Designing a nanobody against a Thermodesulfobacteriota transcriptional repressor

Our target is a transcriptional repressor from Thermodesulfobacteriota, or possibly one domain of it: MCKHCDYAQLLEAADLEATANRLLIMEVIGSNNSPLTAAEVFHTVERTRSINRVTVYRILDLLVEKHLLERISTGGRAAHFGMAPNEHHPSHPHFFCMNCGMMSCLSSESLTVHPENLQKTFPGRIQRIEIRVEGICNTCLKQEIKRSV

Our starting binder is this nanobody: EVQLVESGGGLVQPGGSLRLSCAASGFTFSSYAMSWVRQAPGKGLEWIGRINPVGGTAYNPSLQSLVTISRDNSKNTLYLQMNSLRAEDTATYYCARLDGYSADDMDYWGQGTTVTVSS

Predicted complex (target, then binder):
């Protein structure tokens, strides 16, 4: 949840006009602690505005391109959209179950990255670090154990 | 075959509360994210929220203070708790299964249960 985000200011800082559609999509995504699918966004905003699915997807893609949102996916399957890291929304790892597609937000303190060590061997400017954890969730693991008997 | 059956709808007075249920069969319920969606008369679909297999939730912000989604994987049942109901909450309420492999589409839907909020 991006409780203190000024969406109009974020859009304008990215050289985007703060249209009503863009503001609404940012608010829908920023009001959740969990990333949303494009369909979830569409069926939320469709009620409020006369906007078609293609336009919603175009706005989502634009906002990702401008680094206002981040696309979070499990090998290109169930794409989810969350707020990109900013002062009021720090980055955190995401877990993805390769079997059922379940996504979970992990604590930002559950996995420590040391950017200073990376800078010793990579002289470029780091703009973003994204941590993606893939595996089998506990529910699916229990199902595999039951089947192997 | 995948089946989703909603129940618990009916007539409720403004300010009242209601809990809807969705009984799932024909698939491994505990492995799927599930959603609630509603459709008021003459209106388009409105997403209420989603719950993943381990209980993590996401909500339509306009409804978040009024609804709670939960699941009981041992009973293959999805729940929607609604509070402080108003006339504008009159709708048919559907549960749907999320496909974890396709373009985020809800692939199976129940027939719906109707909630009417009227004094």
């Amino acid at each position: 949840m991006c409780k203190h985000c000024d969406y109009a200011q974020l859009l304008e800082a990215a050289d985007l006009e703060a249209t009503a559609n863009r503001l609404l999509i940012m608010e829908v995504i920023g009001s959740n602690n969990s990333p949303l699918t494009a369909a979830e966004v569409f069926h939320t905003v469709e009620r409020t505005r006369s906007i078609n699915r293609v336009t919603v997807y175009r706005i989502l893609d634009l906002l990702v391109e401008k680094h206002l949102l981040e696309r979070i996916s499990t090998g290109g399957r169930a794409a989810h959209f969350g707020m990109a890291p900013n002062e009021h929304h720090p980055s955190h790892p995401h877990f993805f179950c390769m079997n059922c597609g379940m996504m979970s937000c992990l604590s930002s303190e559950s996995l420590t990255v040391h950017p200073e060590n990376l800078q010793k061997t990579f002289p470029g400017r780091i703009q973003r670090i994204e941590i993606r954890v893939e595996g089998i969730c506990n529910t699916c693991l229990k199902q595999e154990i039951k089947r192997s008997v | 075959e995948v089946q989703l059956v909603e129940s618990g709808g009916g007539l409720v007075q403004p300010g009242g509360s209601l809990r809807l249920s969705c009984a799932a069969s024909g698939f491994t319920f505990s492995s799927y994210a599930m959603s609630w969606v509603r459709q008021a008369p003459g209106k388009g679909l409105e997403w209420i929220g989603r719950i993943n297999p381990v209980g993590g939730t996401a909500y339509n912000p306009s409804l978040q203070s009024l609804v709670t989604i939960s699941r009981d994987n041992s009973k293959n049942t999805l729940y929607l708790q609604m509070n402080s109901l108003r006339a504008e909450d009159t709708a048919t309420y559907y549960c749907a299964r999320l496909d974890g492999y396709s373009a985020d589409d809800m692939d199976y839907w129940g027939q719906g249960t109707t909630v009417t909020v009227s004094s």

The site includes the target's helical residues E40, H43 and R47, loops around P35, A78 and C100, and strand residues H80 and M102. Numbering runs sequentially along each chain, without an antibody scheme. Every structure and outcome here is a model's prediction, untested by experiment. Each step makes substitutions in the current lead, the best design so far.

We begin with R to Y at position 50, in CDR2. The arginine packs against the target's E40, forms a salt bridge with it, and hydrogen-bonds to the P35 backbone. The variant comes out behind in the prediction and has no reliable pose. A neutral ring cannot replace that charge pairing, which probably explains the loss.

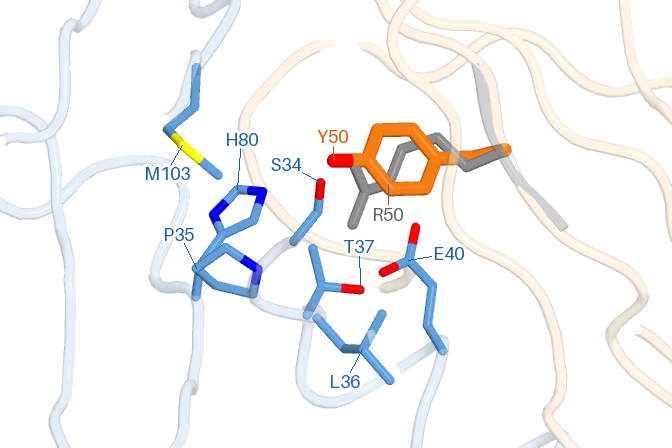
R to Y at position 50, overlaid on the earlier pose, with the old side chain gray, the new one orange, and target residues including P35 and E40 blue. Only one of the repeated predictions is pictured each time, with dashes for its possible hydrogen bonds; some don't hold up in repeat predictions, and the text doesn't count them.

Step two pairs S to D at position 30, in CDR1, with Y to I at position 59, in CDR2. The serine grazes target T139 and Q143, while the tyrosine's backbone hydrogen-bonds to target N32. Predicted binding is weaker. With no dependable structure, we cannot tell which substitution is responsible.

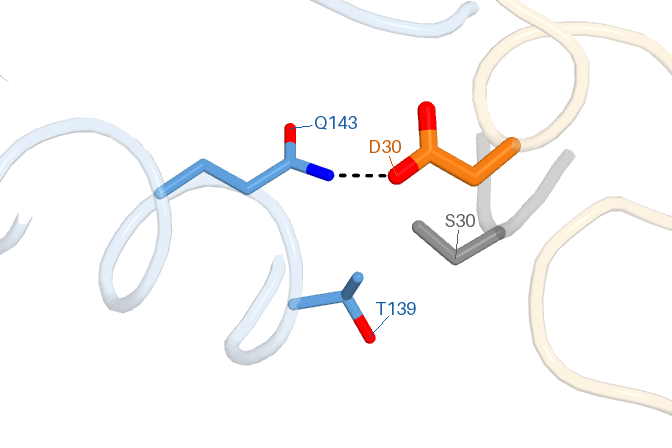
S to D at position 30, beside target T139 and Q143.

Next come T to S at position 57, in CDR2, and S to Y at position 102, in CDR3. The old residues lightly touch target S34 and A78, respectively. The pair is computed to be unfavorable. The binder's placement is uncertain, and such faint contacts offer no explanation.

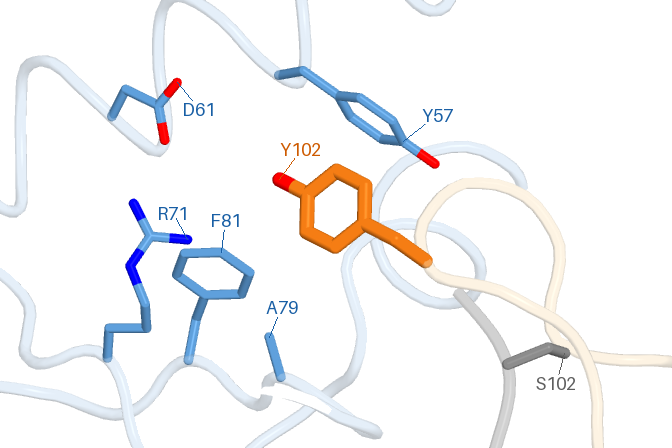
S to Y at position 102, overlaid on the earlier pose, with target Y57, D61, R71, A79 and F81.

Step four is A to N at position 58, where the CDR2 alanine brushes target N32, S34 and L36. The modelled interaction gets weaker, and no clear pose emerges. There may be little room beside this loop for a larger side chain.

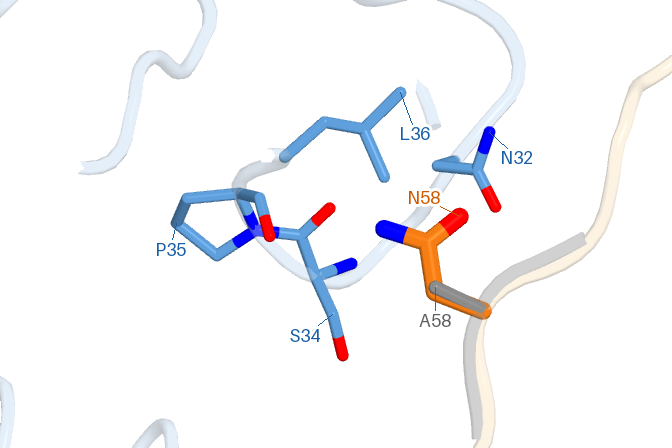
A to N at position 58, overlaid on the earlier pose, near target N32, S34 and L36.

In CDR3, we now take G to Y at position 100 together with D to G at position 104. The glycine skims target R77 and A78, and the aspartate skims A39. This design comes out ahead in the prediction and becomes the current lead. Its Y100 rests against target H80 and makes a backbone-to-backbone hydrogen bond with A78, while its G104 just reaches target T37, A39 and A78. Added ring packing could help, as could removing an acid near target E40, but this step cannot separate them.

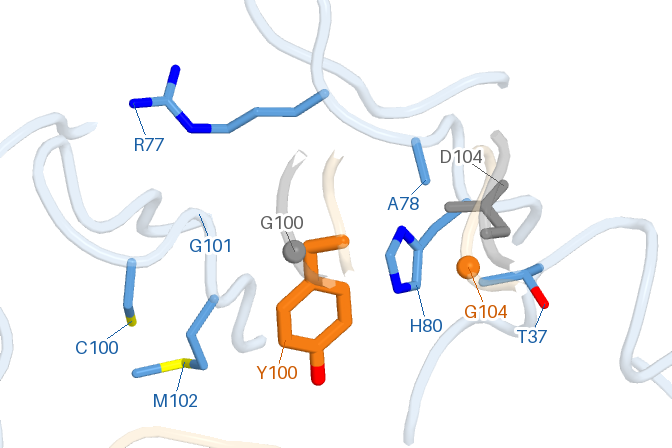
G to Y at position 100 and D to G at position 104, with target residues including T37, A78 and H80.

Step six is A to Y at position 58, again replacing the alanine that grazes target N32, S34 and L36. Predicted binding is much weaker, with no trustworthy pose. Crowding would fit both results here, since the bulkier replacement costs more.

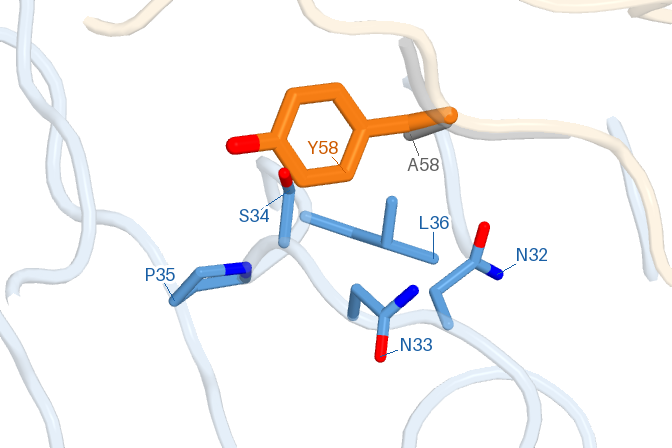
A to Y at position 58, overlaid on the earlier pose, beside target N32 through L36.

Step seven combines T to Y at position 28, in CDR1, with Y to F at position 100. The threonine just reaches target Q143, and the tyrosine contacts target H80 and the A78 backbone. The combination falls behind in the prediction. Its pose is unresolved, and this result alone implicates neither substitution in particular.

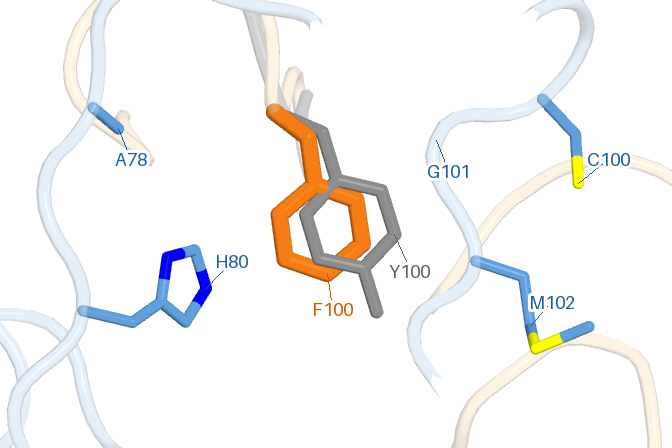
Y to F at position 100, near target A78, H80 and M102.

Now consider Y to L at position 100, replacing the ring that lies on target H80. The modelled interaction gets weaker, and the binder cannot be placed with confidence. Leucine is hydrophobic too, but its branched shape may suit this surface less well than a flat ring.

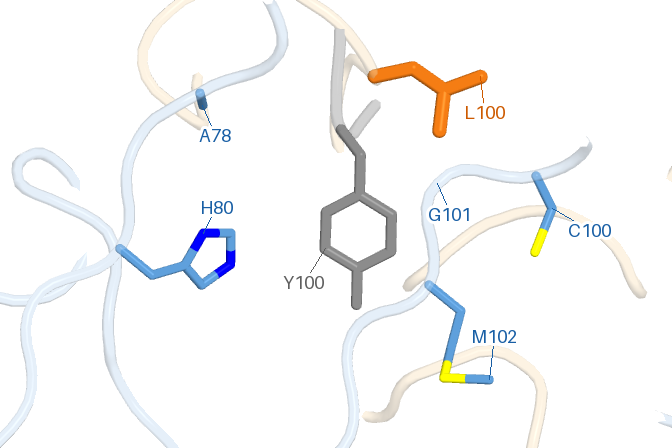
Y to L at position 100, near target A78, H80 and M102.

Step nine is R to E at position 50, replacing the arginine that engages target E40 and P35. This is computed to be strongly unfavorable, and no convincing pose remains. An acid would probably repel E40, which would explain why reversing the charge costs more than removing it did.

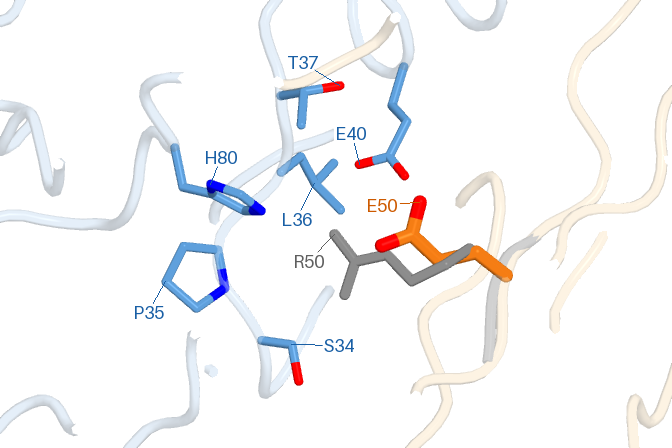
R to E at position 50, overlaid on the earlier pose, with target residues including P35 and E40.

Then comes Y to F at position 100 alone, taking the hydroxyl off the ring against target H80. Predicted binding is essentially unchanged, and the current lead keeps its tyrosine. The phenylalanine lies against target T37, H80 and G101, though the A78 hydrogen bond is absent. The ring thus seems to matter more than the hydroxyl, and the loss in step seven probably involved the tyrosine at position 28.

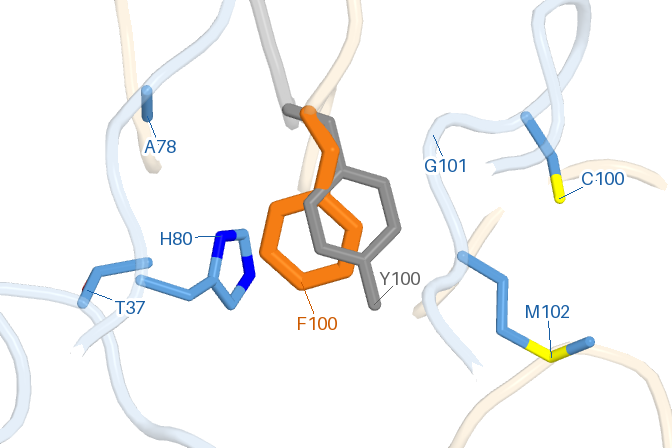
Y to F at position 100, with target residues including T37, H80 and G101.

Step eleven is V to F at position 54, where the CDR2 valine sits against target M102. The variant comes out behind in the prediction, without a settled pose. Perhaps this hydrophobic contact cannot accommodate a large ring.

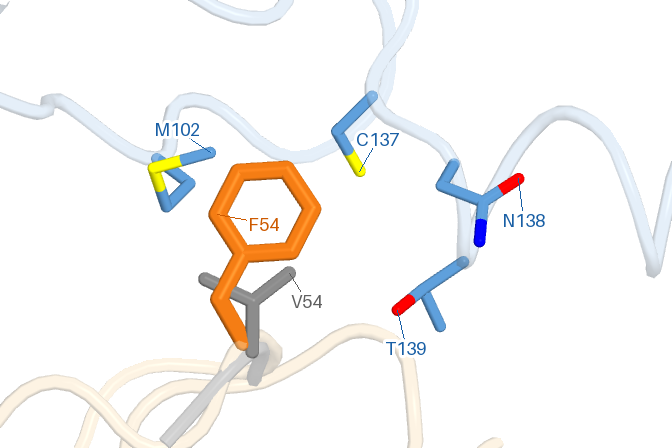
V to F at position 54, near target M102, C137 and T139.

Next is A to G at position 103, where the CDR3 alanine has only glancing contact with target A78. The modelled interaction gets much stronger, and this becomes the current lead. The glycine merely brushes target T37, A39 and A78. Elsewhere, binder R50 gains a hydrogen bond to target S34, and binder P53 settles against target C100. However, binder W47 loses its backbone hydrogen bond with target H43, and binder K43 approaches the like-charged target R47. These mixed changes hardly explain so large a gain; glycine's flexibility may let the loop fit more comfortably.

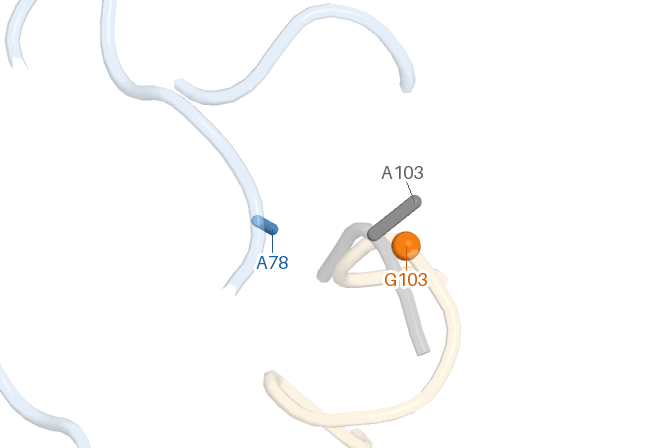
A to G at position 103, beside target A78.

Step thirteen is N to H at position 52, whose CDR2 asparagine leans on target M102. Predicted binding is weaker. The histidine keeps that contact and adds a hydrogen bond to the target's M103 backbone, but binder Y101 loses its packing against target C100. A local gain may be outweighed by disturbance nearby.

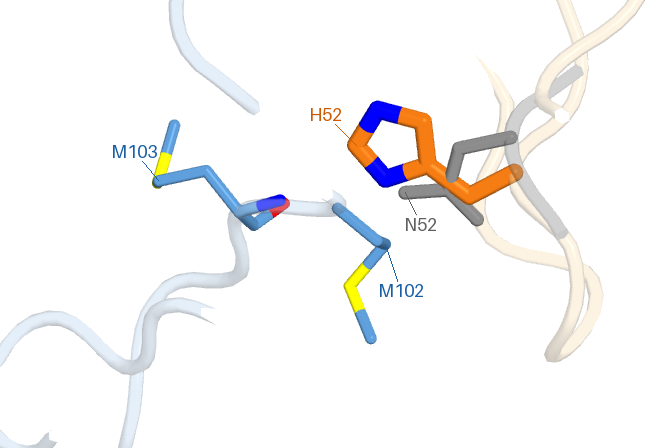
N to H at position 52, with target M102 and M103.

We then pair S to R at position 31, in CDR1, with N to D at position 52. The serine grazes target C100, C140 and Q143, and the asparagine rests on M102. Together they are computed to be unfavorable. The arginine hydrogen-bonds to target N99, including its backbone, but sits near the positive R147, while the aspartate scarcely reaches M102. Binder W47 regains its backbone bond and binder K43 moves away from target R47, yet hydrogen bonds from binder R50 and D105 to target S34 and H43 disappear. Repulsion and looser packing could both contribute.

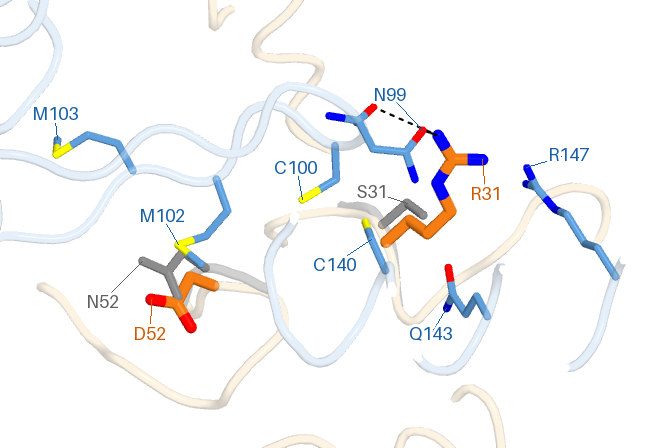
S to R at position 31 and N to D at position 52, with target residues including N99, M102 and R147.

Step fifteen joins N to H at position 52 with G to D at position 104. The asparagine contacts target M102, and the glycine skims T37, A39 and A78. This design falls far behind in the prediction, with no reliable pose. The histidine alone cost less, so the aspartate probably adds to the damage through its charge, bulk or reduced flexibility.

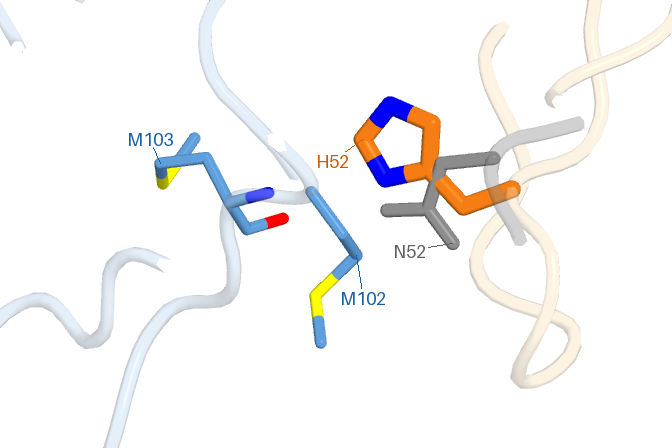
N to H at position 52, beside target M102 and M103.

Now take Y to F at position 59, where the tyrosine's backbone hydrogen-bonds to target N32. Predicted binding is stronger, and the substitution enters the current lead. The N32 bond persists, binder W47 recovers its backbone bond with target H43, and binder R50 loses its bond to target S34. The local contacts do not explain the gain, which may reflect a subtle shift in seating.

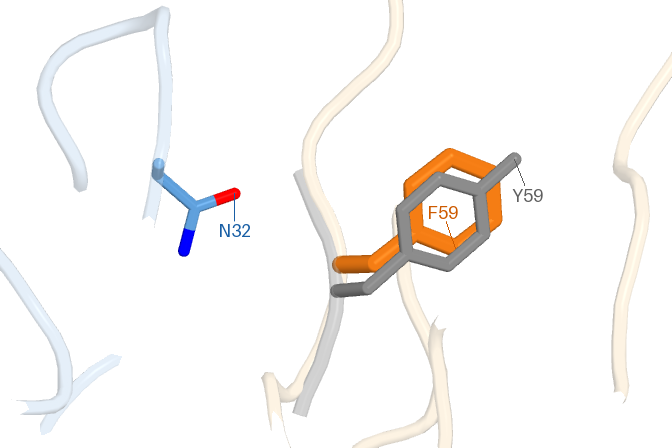
Y to F at position 59, beside target N32.

Step seventeen is Y to Q at position 101, in CDR3. The tyrosine lies against target R77, N99, C100 and G101, and hydrogen-bonds to R77 and the backbones of M98, N99 and G101. The modelled interaction gets much weaker. The glutamine only grazes target G76 and R77. Binder R50 and Y100 gain hydrogen bonds to target S34 and E40, but binder W47 loses its backbone bond, and binder Y100 and D105 lose packing against target G101 and A39. Glutamine apparently lacks the reach and flat surface needed to hold this network together.

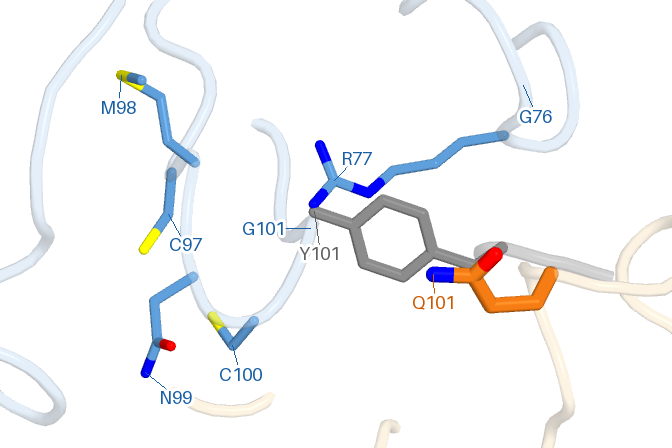
Y to Q at position 101, with target G76, R77 and C97 through G101.

The best design overall therefore comes from step sixteen and carries F59, Y100, G103 and G104. It comes out far ahead of the start in the prediction, with moderate confidence in its modelled interface.

Here is its sequence: EVQLVESGGGLVQPGGSLRLSCAASGFTFSSYAMSWVRQAPGKGLEWIGRINPVGGTAFNPSLQSLVTISRDNSKNTLYLQMNSLRAEDTATYYCARLDYYSGGDMDYWGQGTTVTVSS

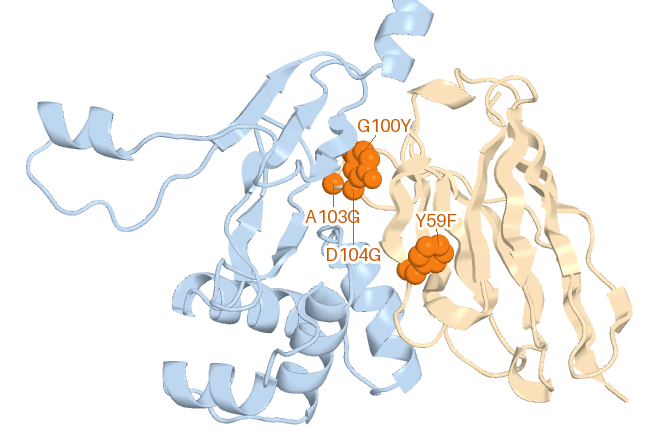
The whole final complex, with the target pale blue, the binder pale orange, and side chains that differ from the start as orange spheres.

So what does this target want from a binder? The predictions favor arginine at position 50 opposite target E40, an aromatic ring at 100 against target H80, and tyrosine at 101 between target R77 and the loop around N99. They favor glycine at 103, probably glycine at 104, and phenylalanine over tyrosine at 59. The binder's framework residues E46 and W47 also contact the target helix bearing H43 and R47, though neither was varied. Finally, the predictions favor keeping the binder's N52, V54 and A58, and avoiding bulk at 54 and 58, an acid at 50 or probably 104, and loss of the ring at 100 or 101.